# Mutations in a minibinder designed against SarZ

The target was the HTH-type transcriptional regulator SarZ, from the Bacteroidota/Chlorobiota group.

Target sequence: MNNIFQLTTENSSGLLLLQVTNLWQREIKKILQPFDLTHPQFMILASIYWFSLKKEEITQVLLSNFTQIDPMTTSQIVRNLEKKTFIIRKEHQTDTRAKIVKMTDKGEDCIKKAIFEVEEFDKRFFAKLNGKQSDFNQILQQLLI

Starting minibinder: SLAAQILAAHAAYQAGQARRIREYKASGDFSQESFERLEKALSDLEDDYWDLSDELFEMLKEAERQ

All structures and effects on binding described here came from computation rather than experiment.

## Trial 1: W to F at position 50, K to Y at position 61

In the binder's second helix, W50 lay against target N22, Q25, R26 and K29, while K61 only grazed target Q19. The double mutant ranked higher than the starting design and became the reference for further mutations. F50 kept the tryptophan's partners except K29, and Y61 packed against target T9 and Q19, hydrogen bonding to the latter. A smaller ring apparently sufficed at 50, and tyrosine added contact at 61, but neither mutation was tested alone.

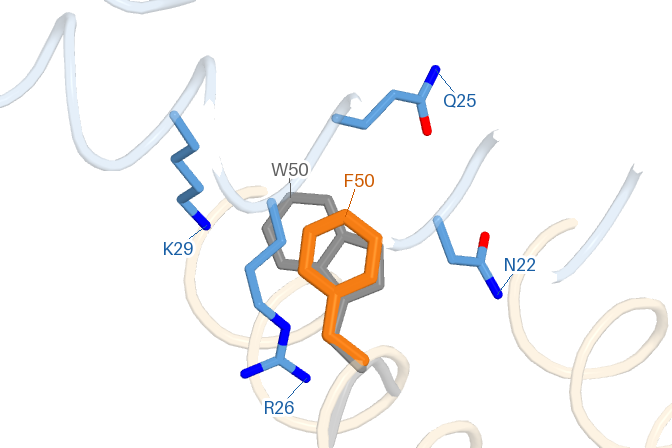
W to F at position 50 beside target N22, Q25, R26 and K29, with the old side chain gray, the new one orange and target residues blue. In every panel, a dashed line is a polar contact in that particular model; the description keeps to bonds found in a majority of the models.

## Trial 2: F to L at position 50, E to M at position 64

Binder F50 rested on target N22, Q25 and R26. Near the binder's C-terminus, E64 touched target T8 and hydrogen bonded to the backbone and side chain of T9. Predicted binding was greatly reduced, and the reference was kept. L50 no longer reached Q25, and M64, which lacks a carboxylate to accept those bonds, lay against target E10 instead. Either loss could have been responsible.

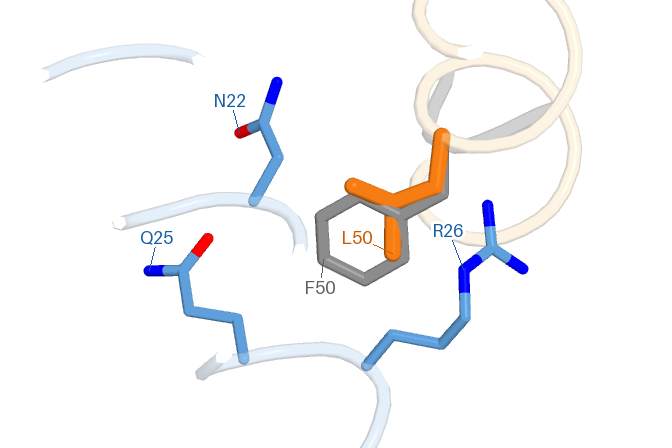
F to L at position 50, with target N22, Q25 and R26.

## Trial 3: Q to I at position 32, Y to K at position 61

At the start of the binder's second helix, Q32 leaned on target R79, while Y61 engaged target T9 and Q19. Predicted binding was essentially unchanged, so the reference stood. I32 touched target K83, binder E36 gained a hydrogen bond to target N80, and K61 found no stable partner. Either the tyrosine contributed little here or the changes around position 32 offset its loss.

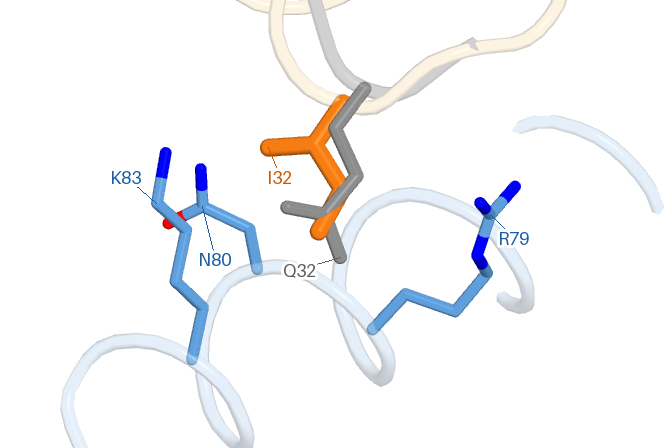
Q to I at position 32, with target R79, N80 and K83.

## Trial 4: L to Q at position 7, F to Y at position 57

Binder L7, in the first helix, and F57, in the second, both contacted target L15, and F57 also touched target T9 and Q19. The variant was more likely to bind, by the model, and became the new reference. Q7 only brushed target L7 and L15. Y57 left T9 but stayed against L15 and Q19, adding a hydrogen bond to the L15 backbone. That bond, made possible by the hydroxyl, was a plausible source of the gain, although a contribution from Q7 could not be excluded.

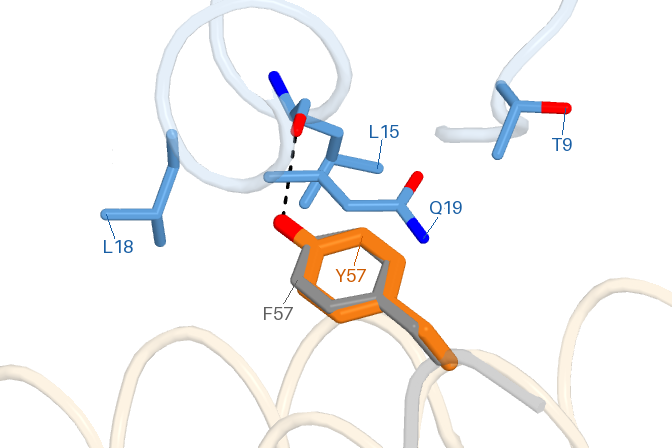
F to Y at position 57, with target T9, L15, L18 and Q19.

## Trial 5: F to Y at position 50, D to K at position 54

Binder F50 covered target N22, Q25 and R26, and one helical turn along, D54 formed a salt bridge with R26. Together the mutations were predicted to be very harmful and were discarded. Y50 hydrogen bonded to Q25 instead of packing on it, K54 hardly met R26, and binder Y61 lost target Q19. Replacing the salt bridge with a positive charge near arginine was a likely cost, leaving the effect of Y50 uncertain.

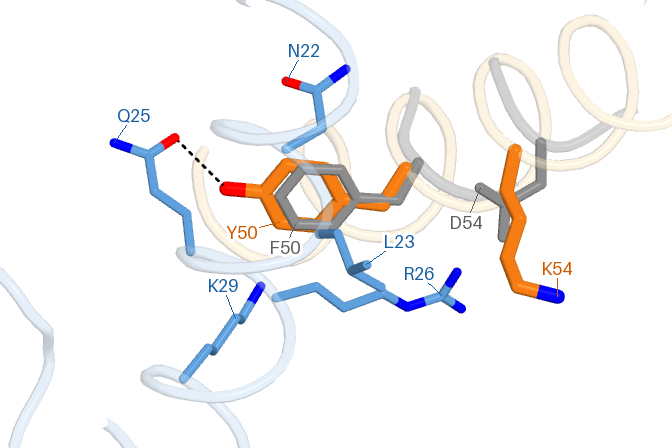
F to Y at position 50 and D to K at position 54, with target N22, L23, Q25, R26 and K29.

## Trial 6: S to D at position 43, Y to K at position 61

Binder S43, midway along the second helix, hydrogen bonded to target K29, and Y61 sat against target T9 and Q19. This variant ranked far lower and was dropped. D43 formed a salt bridge with K29, but K61 made no lasting contact, binder Y57 lost target L15, and binder F30 lost its backbone bond to target R79. Since K61 had been tolerated in trial 3, either D43 crowded the acids already around K29 or Y61 mattered more in this reference.

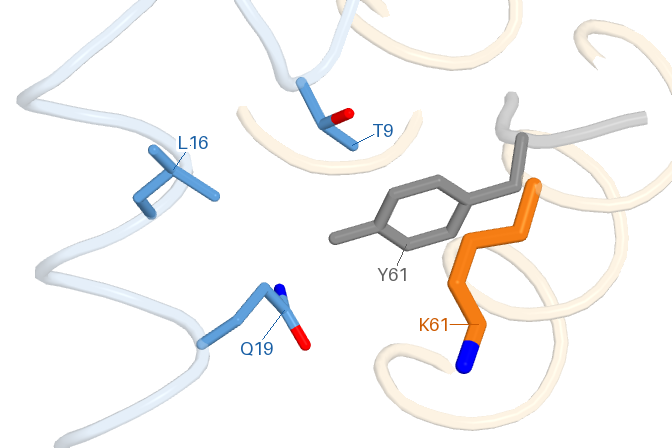
Y to K at position 61, with target T9, L16 and Q19.

## Trial 7: F to H at position 35, D to Y at position 51

Binder F35 nestled against target T73, Q76 and I77, and D51 paired with the charge of target R26. The mutations were expected to hurt severely and were not kept. The model could not place the variant reliably, so its contacts were unknown. A more polar ring at 35 and the removal of an acid at 51 were both plausible causes.

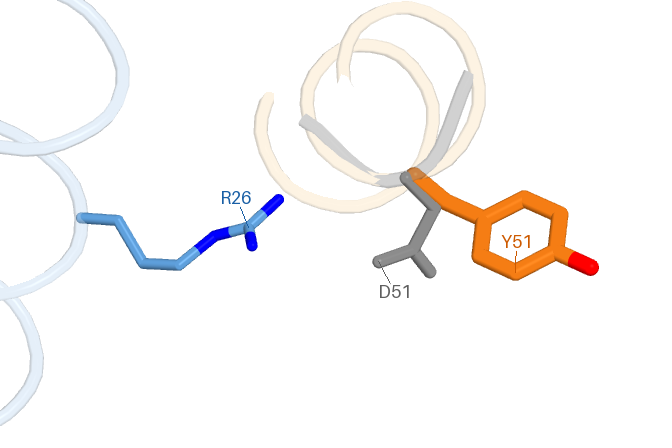
D to Y at position 51, overlaid on the reference pose, with target R26.

## Trial 8: D to E at position 51, Y to Q at position 57

Binder D51 made a salt bridge to target R26, while Y57 packed against target L15 and Q19 and bonded to the L15 backbone. Predicted binding was sharply reduced, leaving the reference in place. E51 held no steady contact despite retaining the charge, Q57 touched only Q19, and binder Y61 lost its hydrogen bond to that residue. Side-chain length may have mattered at 51, as may the ring at 57.

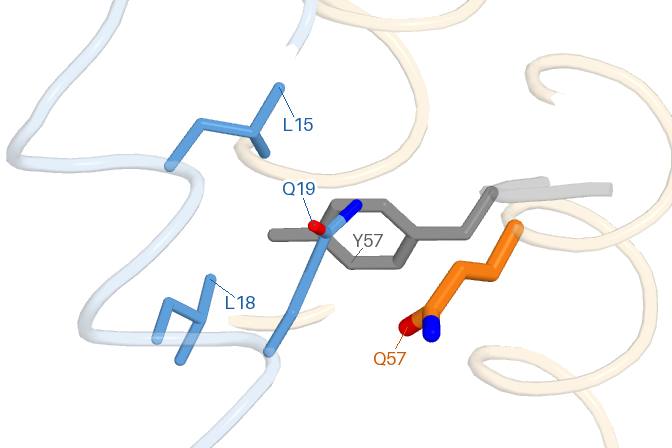
Y to Q at position 57, with target L15, L18 and Q19.

## Trial 9: F to E at position 50, Y to L at position 61

Binder F50 lay across target N22, Q25 and R26, and Y61 across target T9 and Q19. By the model, the variant was much less likely to bind, and it was set aside. No dependable pose emerged. Although glutamate could in principle pair with R26, it lacks the broad, flat face that this site seemed to favor; the part played by L61 remained unresolved.

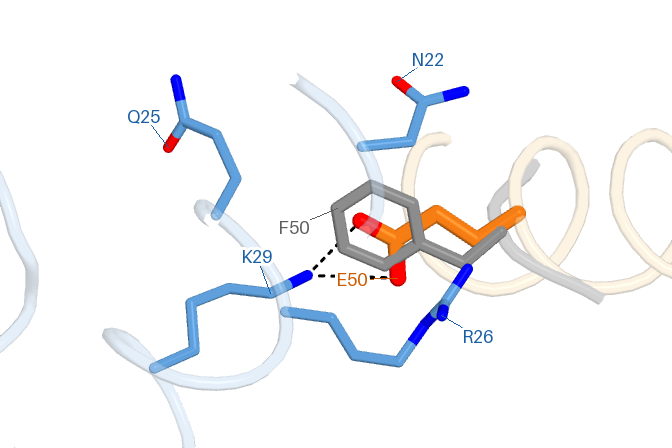
F to E at position 50, with target N22, Q25, R26 and K29.

## Trial 10: A to P at position 3, Y to K at position 61

Near the binder's N-terminus, A3 touched target L7, while Y61 met target T9 and Q19. The pair ranked lower and was not carried forward. P3 scarcely reached L7, K61 had no consistent partner, and binder Y57 again lost target L15. Binder I6 now touched L15 and binder S53 bonded to Q19, apparently without compensating. Proline may have disturbed the first helix, or Y61 may have been supporting Y57.

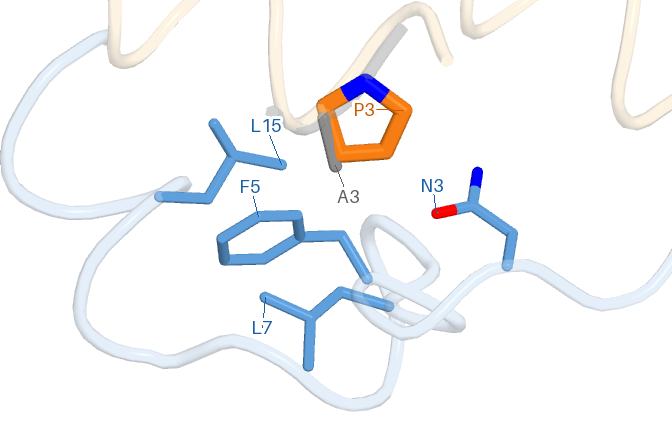
A to P at position 3, with target N3, F5, L7 and L15.

## Trial 11: F to W at position 35, Y to F at position 61

Binder F35 fitted against target T73, Q76 and I77, and Y61 hydrogen bonded to target Q19. Although both positions stayed aromatic, the mutations were predicted to be highly harmful and were rejected. The complex could not be modelled with confidence. Tryptophan may have been too bulky at 35, and F61 lacked the hydroxyl to bond with Q19.

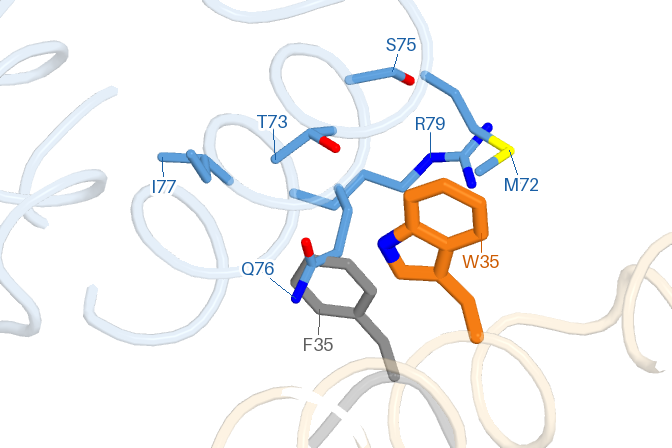
F to W at position 35, with target M72, T73, S75, Q76, I77 and R79.

## Trial 12: A to W at position 3, D to Y at position 54

Binder A3 contacted target L7, and D54 was paired with target R26. The variant ranked far below the reference, which was retained. W3 lay on target L15 and Y54 on target L23. The salt bridge disappeared, as did the hydrogen bonds from binder F50 to R26 and binder Y57 to L15. The new hydrophobic contacts seemed a poor exchange for these polar ones.

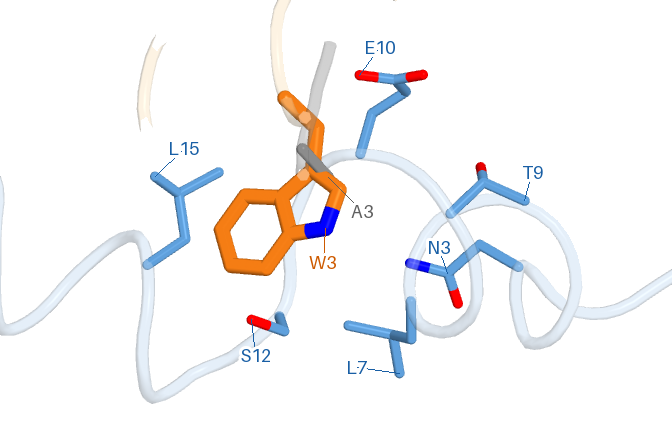
A to W at position 3, with target N3, L7, T9, E10, S12 and L15.

## Trial 13: F to L at position 50, E to D at position 64

Binder F50 spanned target N22, Q25 and R26, while E64 touched target T8 and hydrogen bonded to T9. This combination was expected to hurt considerably and was not adopted. L50 again missed Q25, and D64 touched only T8, probably being too short to reach T9. Because trial 2 also contained L50, the cost of changing position 64 could not be isolated.

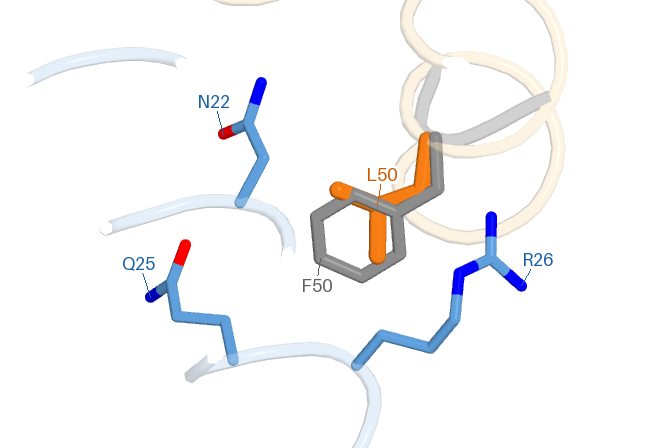
F to L at position 50, shown with target N22, Q25 and R26.

## Trial 14: D to K at position 54, Y to R at position 61

Binder D54 held target R26 in a salt bridge, and Y61 contacted target T9 and Q19. Predicted binding was strongly reduced, so the reference remained. K54 merely grazed Q19, R61 hardly reached T9, and binder Y57 shifted from target L15 to T9. As in trials 5 and 12, losing the acid beside R26 was a likely contributor.

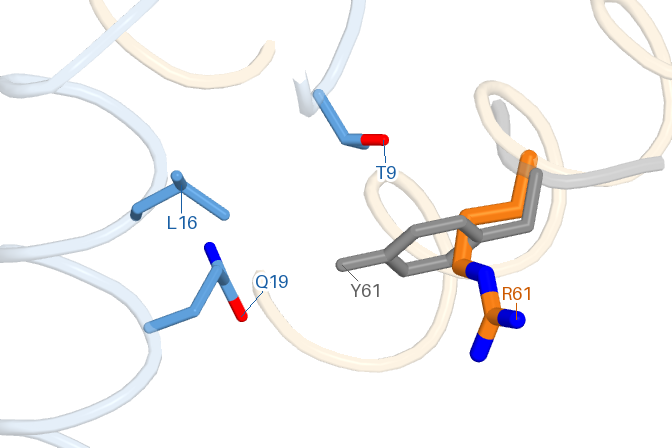
Y to R at position 61, with target T9, L16 and Q19.

## Trial 15: Q to A at position 32, D to N at position 54

Binder Q32 rested against target R79, and D54 offered its charge to target R26. The model judged the variant far less likely to bind, and it was discarded. Its position on the target was uncertain. Asparagine nearly matches aspartate in shape, so the result suggested a need for charge at 54, though shortening residue 32 may also have counted.

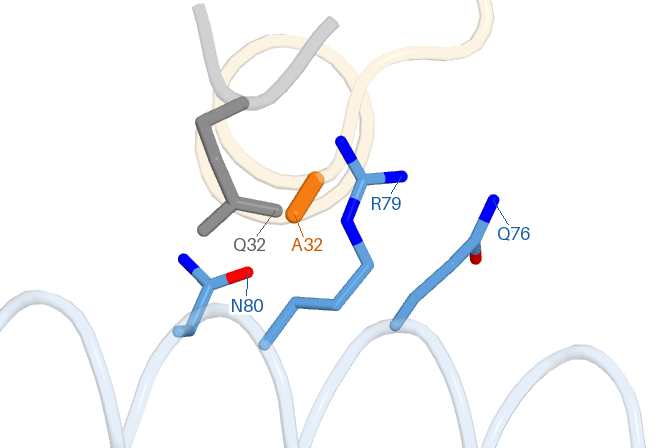
Q to A at position 32, with target Q76, R79 and N80.

## Trial 16: F to Y at position 30, F to Y at position 35

In the loop between the binder's helices, F30 lay on target M72 and bonded through its backbone to target Q76 and R79. Nearby, binder F35 touched target T73, Q76 and I77. The variant ranked lower and was not kept. Y30 lost the bond to R79, Y35 retained only Q76, and binder Q32 left R79. The added hydroxyls probably fitted poorly in this partly hydrophobic patch.

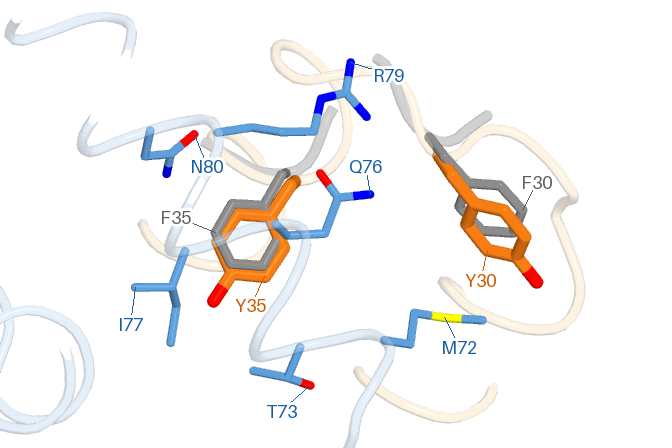
F to Y at positions 30 and 35, with target M72, T73, Q76, I77, R79 and N80.

## The final design

The best design overall came from trial 4. It ranked higher than the start, had a confidently predicted interface, and carried four mutations: L to Q at position 7, W to F at position 50, F to Y at position 57 and K to Y at position 61.

Final sequence: SLAAQIQAAHAAYQAGQARRIREYKASGDFSQESFERLEKALSDLEDDYFDLSDELYEMLYEAERQ

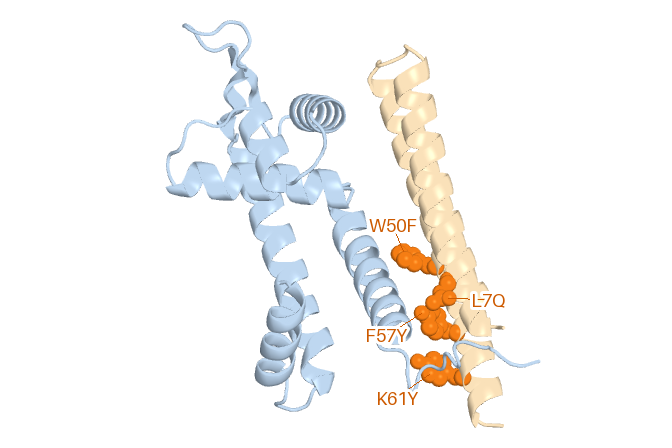
The final complex, with the target pale blue, the binder pale orange and side chains that differ from the start as orange spheres.

## What the predictions favor against SarZ

The predictions favored aromatic side chains along the binder's second helix and loop, although paired mutations made each assignment tentative. Phenylalanine suited position 50, against target N22, Q25 and R26, and positions 30 and 35, against target M72, T73, Q76 and I77. Tyrosine suited position 57, where it bonded to the backbone of target L15, and less certainly position 61, beside target T9 and Q19.

Acids supplied the other main contacts: aspartates at binder positions 51 and 54 for target R26, and glutamate at 64 for target T9. Binder E46 and D47 paired with target K29, and binder E36 with target K83, but these were never varied.

Designs fared worse in the predictions when they replaced D51 or D54, shortened or neutralized E64, added an acid at 43, put proline or tryptophan at 3, or dropped the ring at 57. The predictions likewise argued against leucine, glutamate or tyrosine at 50, and against larger or more polar rings at 30 and 35.